Nanobody variants against a bacterial CENP-V/GFA domain-containing protein

The target was a bacterial CENP-V/GFA domain-containing protein, modelled with this sequence: MIVAACHCGSLRLEIDSPPTEITECNCSICRRYGVLWAYYTPDQVRLQAGALTDIYMWDDRSIAFHRCRTCGCVSHWAPVDPGRNRMGINARLMAPEIVAQARVRHLDGANTERYID

The starting nanobody, numbered sequentially along its chain, was: QVQLVETGGGLVQPGGSLRLSCTASGFQLSYHFMNWVRQAPGKGLEWLSGITSRRGETYYADSVKGRFTISRDNAKNTLYLQMNSLQPDDTAVYFCAKPISPPGGPPDGIEAFHYWGQGTQVTVSS

Modelled complex:
């Protein structure tokens, strides 16, 4: 079990296991956030009870980006449609050792929506 | 709110041509990887073609390469599939579809595309 937490500590996620791969997506929103995504199913992730987020949705509104209401750290995305059993965690909120040990893959979200590597 | 509506199907003789249209609403089509998929009677889904977001790079399955052309008109928010040299085994329901928005990651196969149109029937027979 590992923890991802925002800078101020008020938004914490408990995650069953460290990621082996993390994704750098170059799409319009991801390049501005500067996030590395670790993908999980929602049942592998537990948000701390009472944690507050603001949500941003863009264009087709198919996913919701969550951020800490206090310090603004982007913590995760979740699909708007519950039928998609997948979510993304901002791996930069994990301990730096965890990020350093994961393989970074590059997703061309801006164009092909496929991994380059 | 997202909708994809296919039109332009019909009956055509072997060797003929059709152009399919997919009108998108609720999102900007040019920001997404848009795809054409077909399902022949009694068969599974077959991916045919895709057009990438911004740069509009096009990709084709080997089965249709050289005969089918994907394109789009961003002002009309519409995706097209020009189908030439049609043969009886091209008979199918044709769908336009898209995956969830990028950082959602690549889908686990075309059955996992998130948004689909209702499909338009193409029948190739004498």
């Amino acid at each position: 079990m590992i923890v991802a937490a925002c800078h101020c500590g008020s938004l914490r996620l408990e995650i069953d296991s460290p990621p082996t791969e993390i994704t750098e997506c170059n799409c319009s929103i991801c390049r501005r956030y500067g996030v590395l995504w670790a993908y999980y199913t929602p049942d592998q992730v537990r948000l701390q009870a009472g944690a507050l987020t603001d949500i941003y949705m863009w264009d087709d509104r198919s996913i919701a980006f969550h951020r800490c209401r206090t310090c603004g750290c982007v913590s995760h995305w979740a699909p708007v449609d519950p039928g998609r059993n997948r979510m993304g965690i901002n791996a930069r909120l994990m301990a730096p050792e965890i990020v350093a040990q994961a393989r970074v893959r590059h997703l061309d979200g801006a164009n092909t929506e496929r991994y380059i590597d | 709110q997202v909708q994809l509506v296919e039109t332009g199907g019909g009956l055509v003789q072997p060797g003929g041509s059709l152009r399919l249209s997919c009108t998108a609403s609720g999102f900007q089509l040019s920001y997404h990887f848009m795809n054409w998929v077909r399902q022949a009677p009694g068969k599974g889904l077959e991916w045919l073609s895709g057009i990438t977001s911004r740069r509009g790079e096009t990709y084709y399955a080997d089965s249709v390469k050289g005969r089918f052309t994907i394109s789009r008109d961003n002002a009309k928010n519409t995706l097209y599939l020009q189908m030439n040299s049609l043969q009886p085994d091209d008979t199918a329901v044709y769908f336009c579809a898209k995956p969830i928005s990028p950082p959602g990651g690549p889908p686990d196969g075309i059955e996992a595309f998130h948004y689909w149109g209702q499909g338009t029937q193409v029948t190739v027979s004498s």

All structures and binding effects described here were predicted by computation, and none was measured.

The first design carried P102M in the binder's CDR3, where Pro102 lay against target Cys27, Gly109 and Glu113. Swapping in methionine was predicted to leave the nanobody a weaker binder than the starting design. The variant could not be placed reliably on the target, so its contacts were unknown. The proline ring may have held the loop in a shape that a flexible methionine could not maintain.

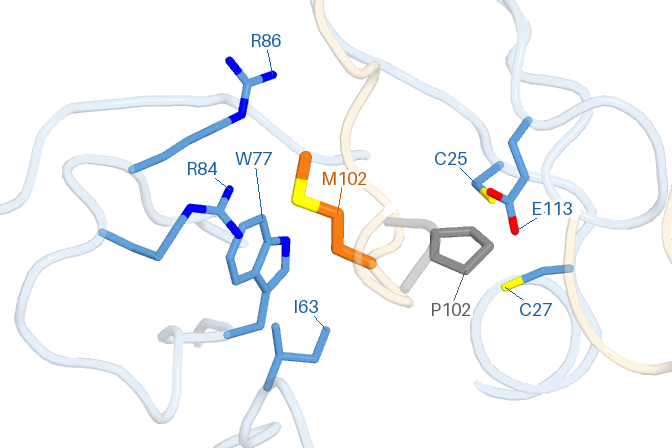
P102M is shown with the old side chain in gray, the new one in orange and target residues in blue, including Cys25, Cys27 and Glu113. Here and below, any dashes link polar atoms that lie close in one sampled model; the text follows the consensus of the predictions, so the two can differ.

T52L changed the binder's CDR2, where Thr52 hydrogen-bonded to target Asn111 and rested against both Asn111 and Thr112. With leucine in place, predicted binding fell, and the starting design was kept. No dependable model of the complex emerged. Leucine is larger than threonine and has no hydroxyl, so it probably suited this polar spot poorly.

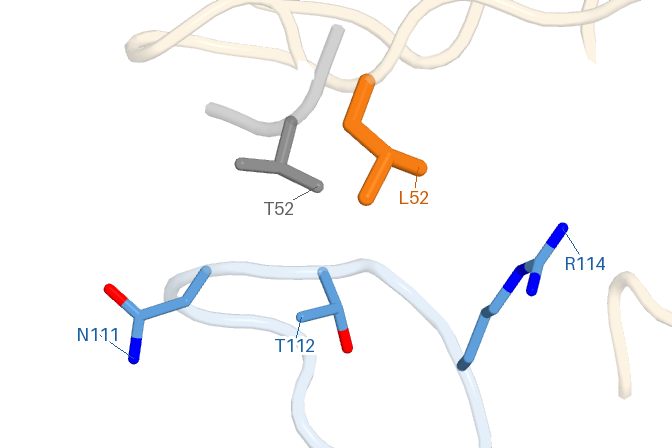
T52L is shown beside target Asn111, Thr112 and Arg114.

P99H replaced a CDR3 proline that only grazed target Glu113. Compared with the starting design, this variant was expected to bind more tightly, and it became the best design so far. His99 also made only marginal contact with Glu113. Elsewhere, binder Tyr31 gained contact with target Asp59 and binder Phe33 with target Thr112, while binder His32 lost contact with target Asp60. The benefit may therefore have been indirect, with removal of the proline letting the neighbouring CDR1 settle differently.

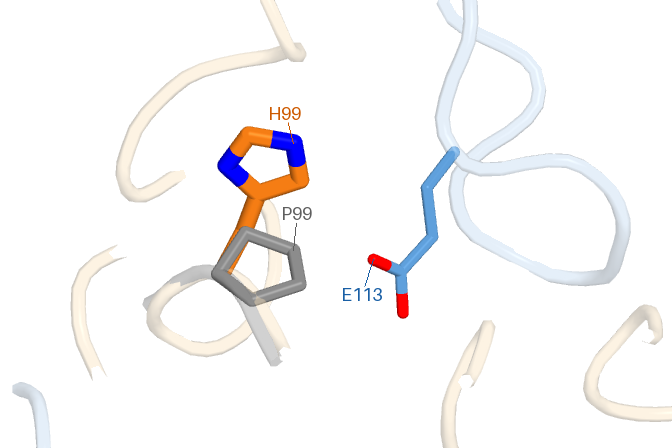
P99H is shown beside target Glu113.

With P99H carried forward, the next design added P103L. Binder Pro103 sat among target Cys25, Cys30, Trp37, Ile63, Phe65 and Trp77, and its backbone hydrogen-bonded to target Tyr39. Swapping in leucine left a far weaker binder in the prediction, and the substitution was dropped. The bound arrangement was too uncertain to interpret. Since leucine is also hydrophobic, this largely aromatic pocket probably depended on proline's compact shape and constrained backbone.

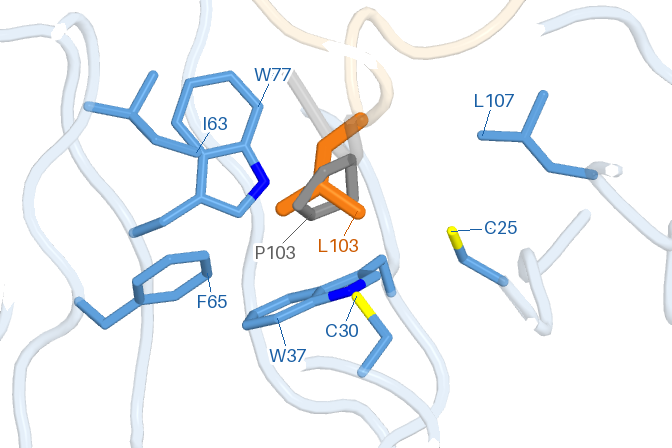
P103L is shown among target Cys25, Cys30, Trp37, Ile63, Phe65 and Trp77.

P102M was then tried on the design containing His99, in which binder Pro102 still touched target Cys27, Gly109 and Glu113. With methionine in place, computed binding fell below that of the best design so far, and proline stayed. Met102 touched target Leu107 in place of those partners, and binder His114 lost a hydrogen bond to target Asp81. The longer side chain apparently could not occupy the space where proline fitted.

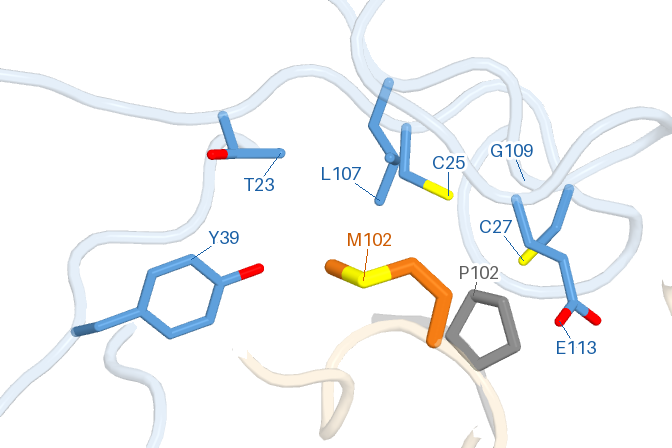
P102M is shown with target residues including Cys27, Leu107, Gly109 and Glu113.

R55S shortened a CDR2 arginine whose backbone hydrogen-bonded to target Asn111. The variant was expected to bind about as tightly as the best design so far, and it was not carried forward. Ser55 only brushed Asn111, while binder His32 regained contact with target Asp60. The long, charged arginine side chain seemed to contribute little, although small losses and gains might also have cancelled.

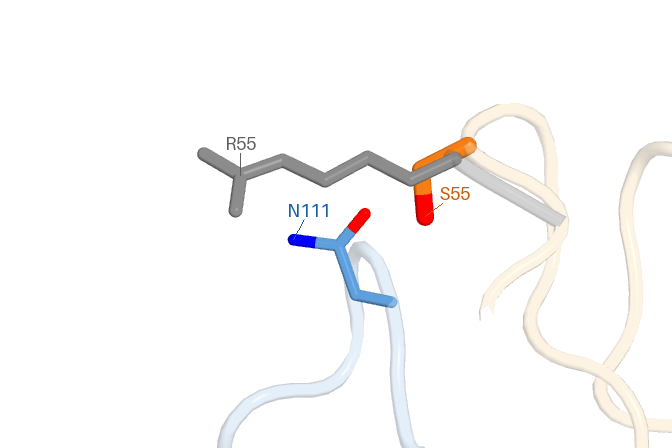
R55S is shown beside target Asn111.

F33I altered CDR1, where binder Phe33 lay against target Thr112 and Glu113 and made a backbone hydrogen bond to Glu113. Swapping in isoleucine was predicted to make the nanobody a far weaker binder, so the best design so far was unchanged. The variant had no trustworthy placement on the target, which left no contacts to explain the size of the loss.

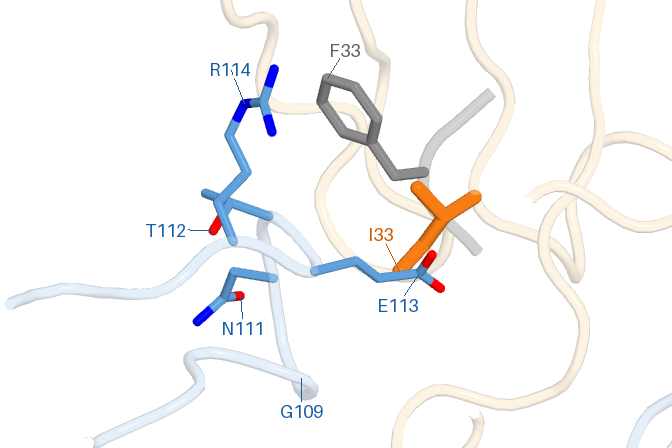
F33I is shown with target Gly109, Asn111, Thr112, Glu113 and Arg114.

Y31I replaced the CDR1 tyrosine that rested against target Trp58 and Asp59. With isoleucine in place, modelled binding fell, and tyrosine was retained. Ile31 no longer reached Trp58 and made only glancing contact with target Asp59 and Glu113. Binder Ser101 gained a hydrogen bond to Asp59, but binder Gln28 lost its backbone bond to that residue, and binder His114 lost its bond to target Asp81. A broad aromatic ring probably met the target's tryptophan better than a short, branched side chain could.

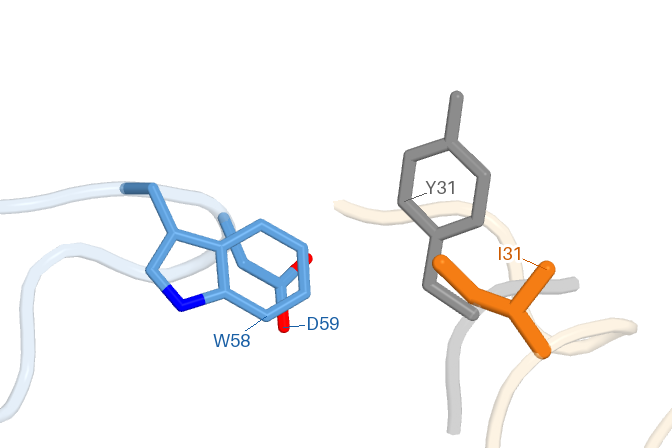
Y31I is shown beside target Trp58 and Asp59.

H32Y changed the next binder residue, a histidine that hydrogen-bonded to target Asp59. Compared with the best design so far, the variant was expected to bind far more weakly, and it was set aside. Its position on the target remained unresolved. Tyrosine can also donate a hydrogen bond, but its hydroxyl lies farther from the backbone, so it may have overshot the aspartate or crowded the site.

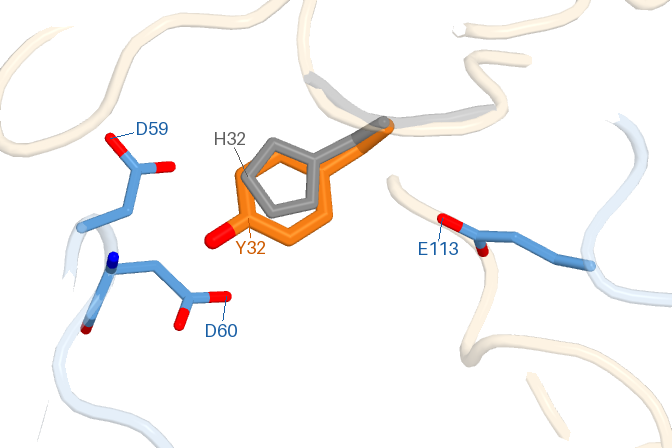
H32Y is shown with the variant laid onto the earlier design's pose, near target Asp59, Asp60 and Glu113.

F27K put a lysine in CDR1 where binder Phe27 had leaned on target Asp60. Swapping it in left a far weaker predicted binder, and phenylalanine stayed. No reliable complex was obtained. Although lysine could in principle pair with the aspartate, an aromatic residue here often supports the fold of CDR1, and losing that support may have outweighed any charge attraction.

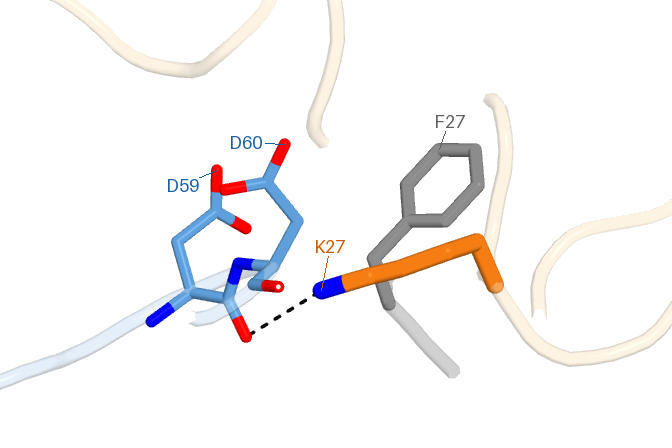
F27K is shown beside target Asp59 and Asp60.

F33R replaced binder Phe33, which touched target Thr112 and Glu113. With arginine in place, predicted binding fell, and the substitution was not kept. Arg33 preserved the backbone hydrogen bond and contact with Glu113 and added a bond to that residue's backbone, but it also lay against the positively charged target Arg114. Binder Ser53, Arg54 and Tyr59 gained contacts, while binder Phe27, Gln28 and Tyr31 lost theirs with target Asp60, Asp59 and Trp58, respectively. Repulsion between the arginines and the loosening of CDR1 probably cost more than the new contacts returned.

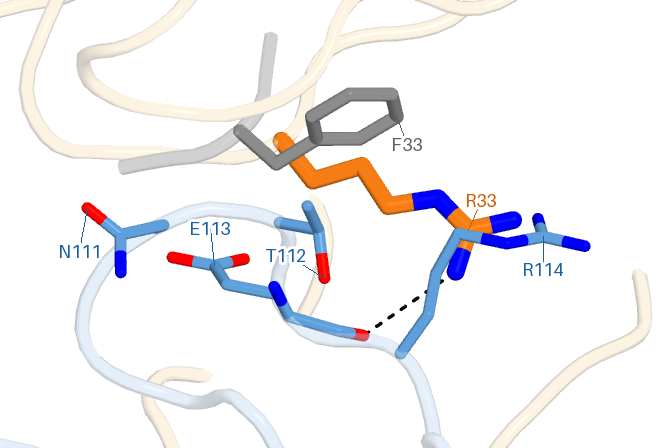
F33R is shown with target Asn111, Thr112, Glu113 and Arg114.

F33V put a valine in place of the same phenylalanine, next to target Thr112 and Glu113. This variant was expected to bind far more tightly than the best design so far, and it was carried forward together with P99H. Val33 kept both contacts and the backbone hydrogen bond. Binder Arg54 now touched target Asn111 and bonded to it through its backbone, and binder His32 regained target Asp60, although binder Pro106 lost target Leu107. A small, neutral side chain may have let CDR1 and CDR2 seat more closely. The contacts did not explain why isoleucine, only one carbon larger, fared so differently.

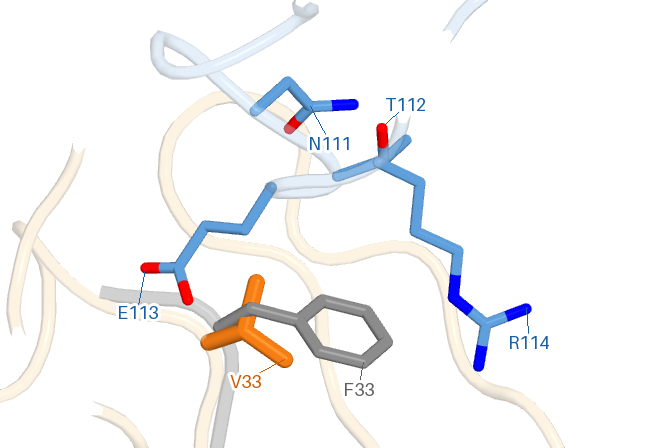
F33V is shown with target Asn111, Thr112, Glu113 and Arg114.

T52V exchanged the hydroxyl of binder Thr52 for a methyl group. The threonine had hydrogen-bonded to target Asn111 and touched both Asn111 and Thr112. Swapping in valine was predicted to leave a far weaker binder, so threonine remained. Val52 still touched both residues, but the hydrogen bond was gone, as were the backbone bonds from binder Arg54 and Arg55 to Asn111. Because valine nearly matches threonine in shape, this suggested that the hydroxyl organised CDR2 around Asn111, consistent with the earlier loss with leucine.

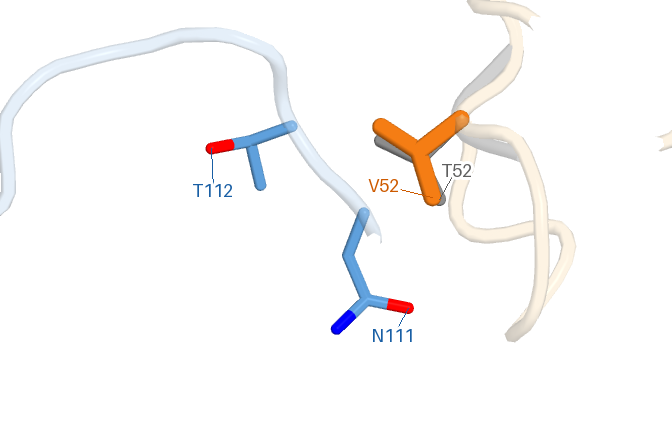
T52V is shown beside target Asn111 and Thr112.

G104Y added a large side chain in CDR3, where binder Gly104 made backbone hydrogen bonds to target Arg84 and Arg86. With tyrosine in place, computed binding rose, and this became the best design so far. Tyr104 lay against target Ile63, Trp77, Pro79, Arg84 and Arg86, keeping the backbone bond to Arg86 only. Target Arg84 now bonded to the backbone of binder Ala112 and to binder His114, which gave up its bond to target Asp81. The ring probably covered hydrophobic surface and arginine side chains that glycine had left exposed.

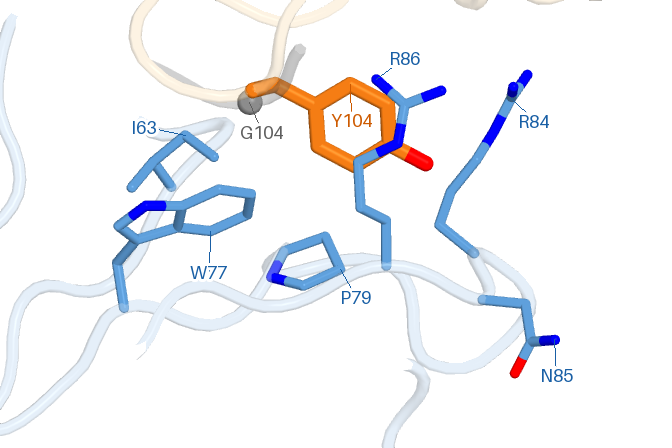
G104Y is shown among target Ile63, Trp77, Pro79, Arg84 and Arg86.

Y104S replaced that tyrosine, which spanned target Ile63, Trp77, Pro79, Arg84 and Arg86, with a small polar residue. The variant was expected to bind more weakly than the best design so far, and tyrosine was kept. Ser104 retained only the contact with Trp77 and the backbone bond to Arg86. Binder Ser101 gained a hydrogen bond to target Ser62 and binder Pro103 reached Ile63, but binder Ala112 lost its bond to Arg84. The comparison suggested that tyrosine's advantage came from the size and reach of its ring.

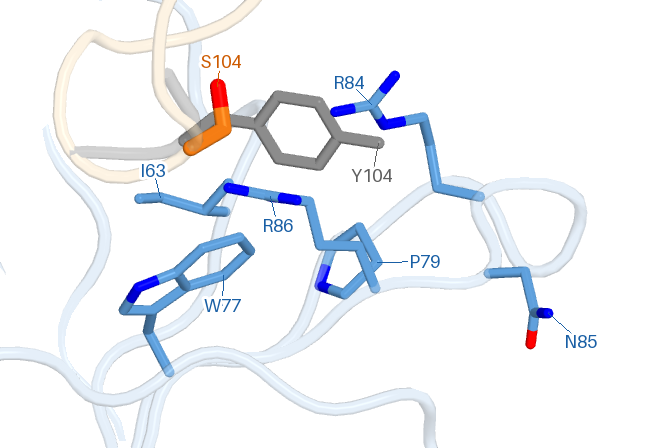
Y104S is shown among target Ile63, Trp77, Pro79, Arg84 and Arg86.

The best design overall combined F33V, P99H and G104Y. It was predicted to bind far better than the starting design, and its interface was modelled with confidence. Its sequence was: QVQLVETGGGLVQPGGSLRLSCTASGFQLSYHVMNWVRQAPGKGLEWLSGITSRRGETYYADSVKGRFTISRDNAKNTLYLQMNSLQPDDTAVYFCAKHISPPYGPPDGIEAFHYWGQGTQVTVSS

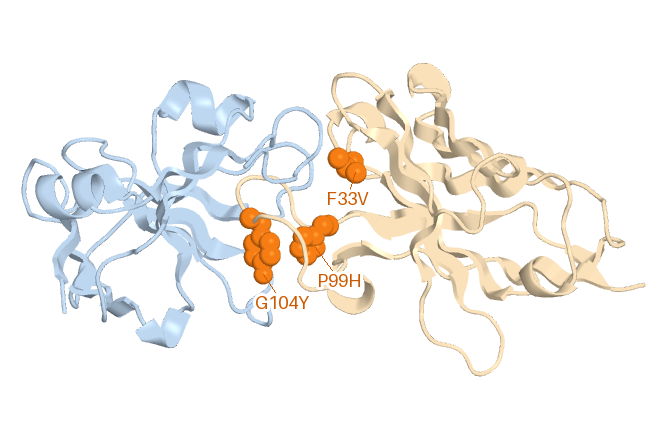
The whole final complex is shown with the target in pale blue, the binder in pale orange and the side chains changed by F33V, P99H and G104Y as orange spheres.

Taken together, the predictions favored a CDR3 with prolines at 102 and 103, the latter in the target pocket around Trp37, Phe65 and Trp77, followed by a large aromatic residue at 104 reaching target Ile63, Pro79, Arg84 and Arg86. Histidine was preferred to proline at binder position 99 despite making little direct contact. Binder Lys98 and Asp108 formed salt bridges with target Asp60 and Arg86, respectively, though neither position was varied.

In CDR1, the predictions favored Phe27, Tyr31 and a hydrogen-bonding His32 along target Trp58 to Asp60, with a small valine at 33 against target Thr112 and Glu113. In CDR2, they favored the hydroxyl of Thr52 facing target Asn111, while position 55 tolerated serine. The changes to avoid in the binder were longer aliphatic side chains at 102 or 103, nonpolar residues at 52, lysine at 27, isoleucine at 31 or 33, tyrosine at 32, and a positive charge at 33 beside target Arg114.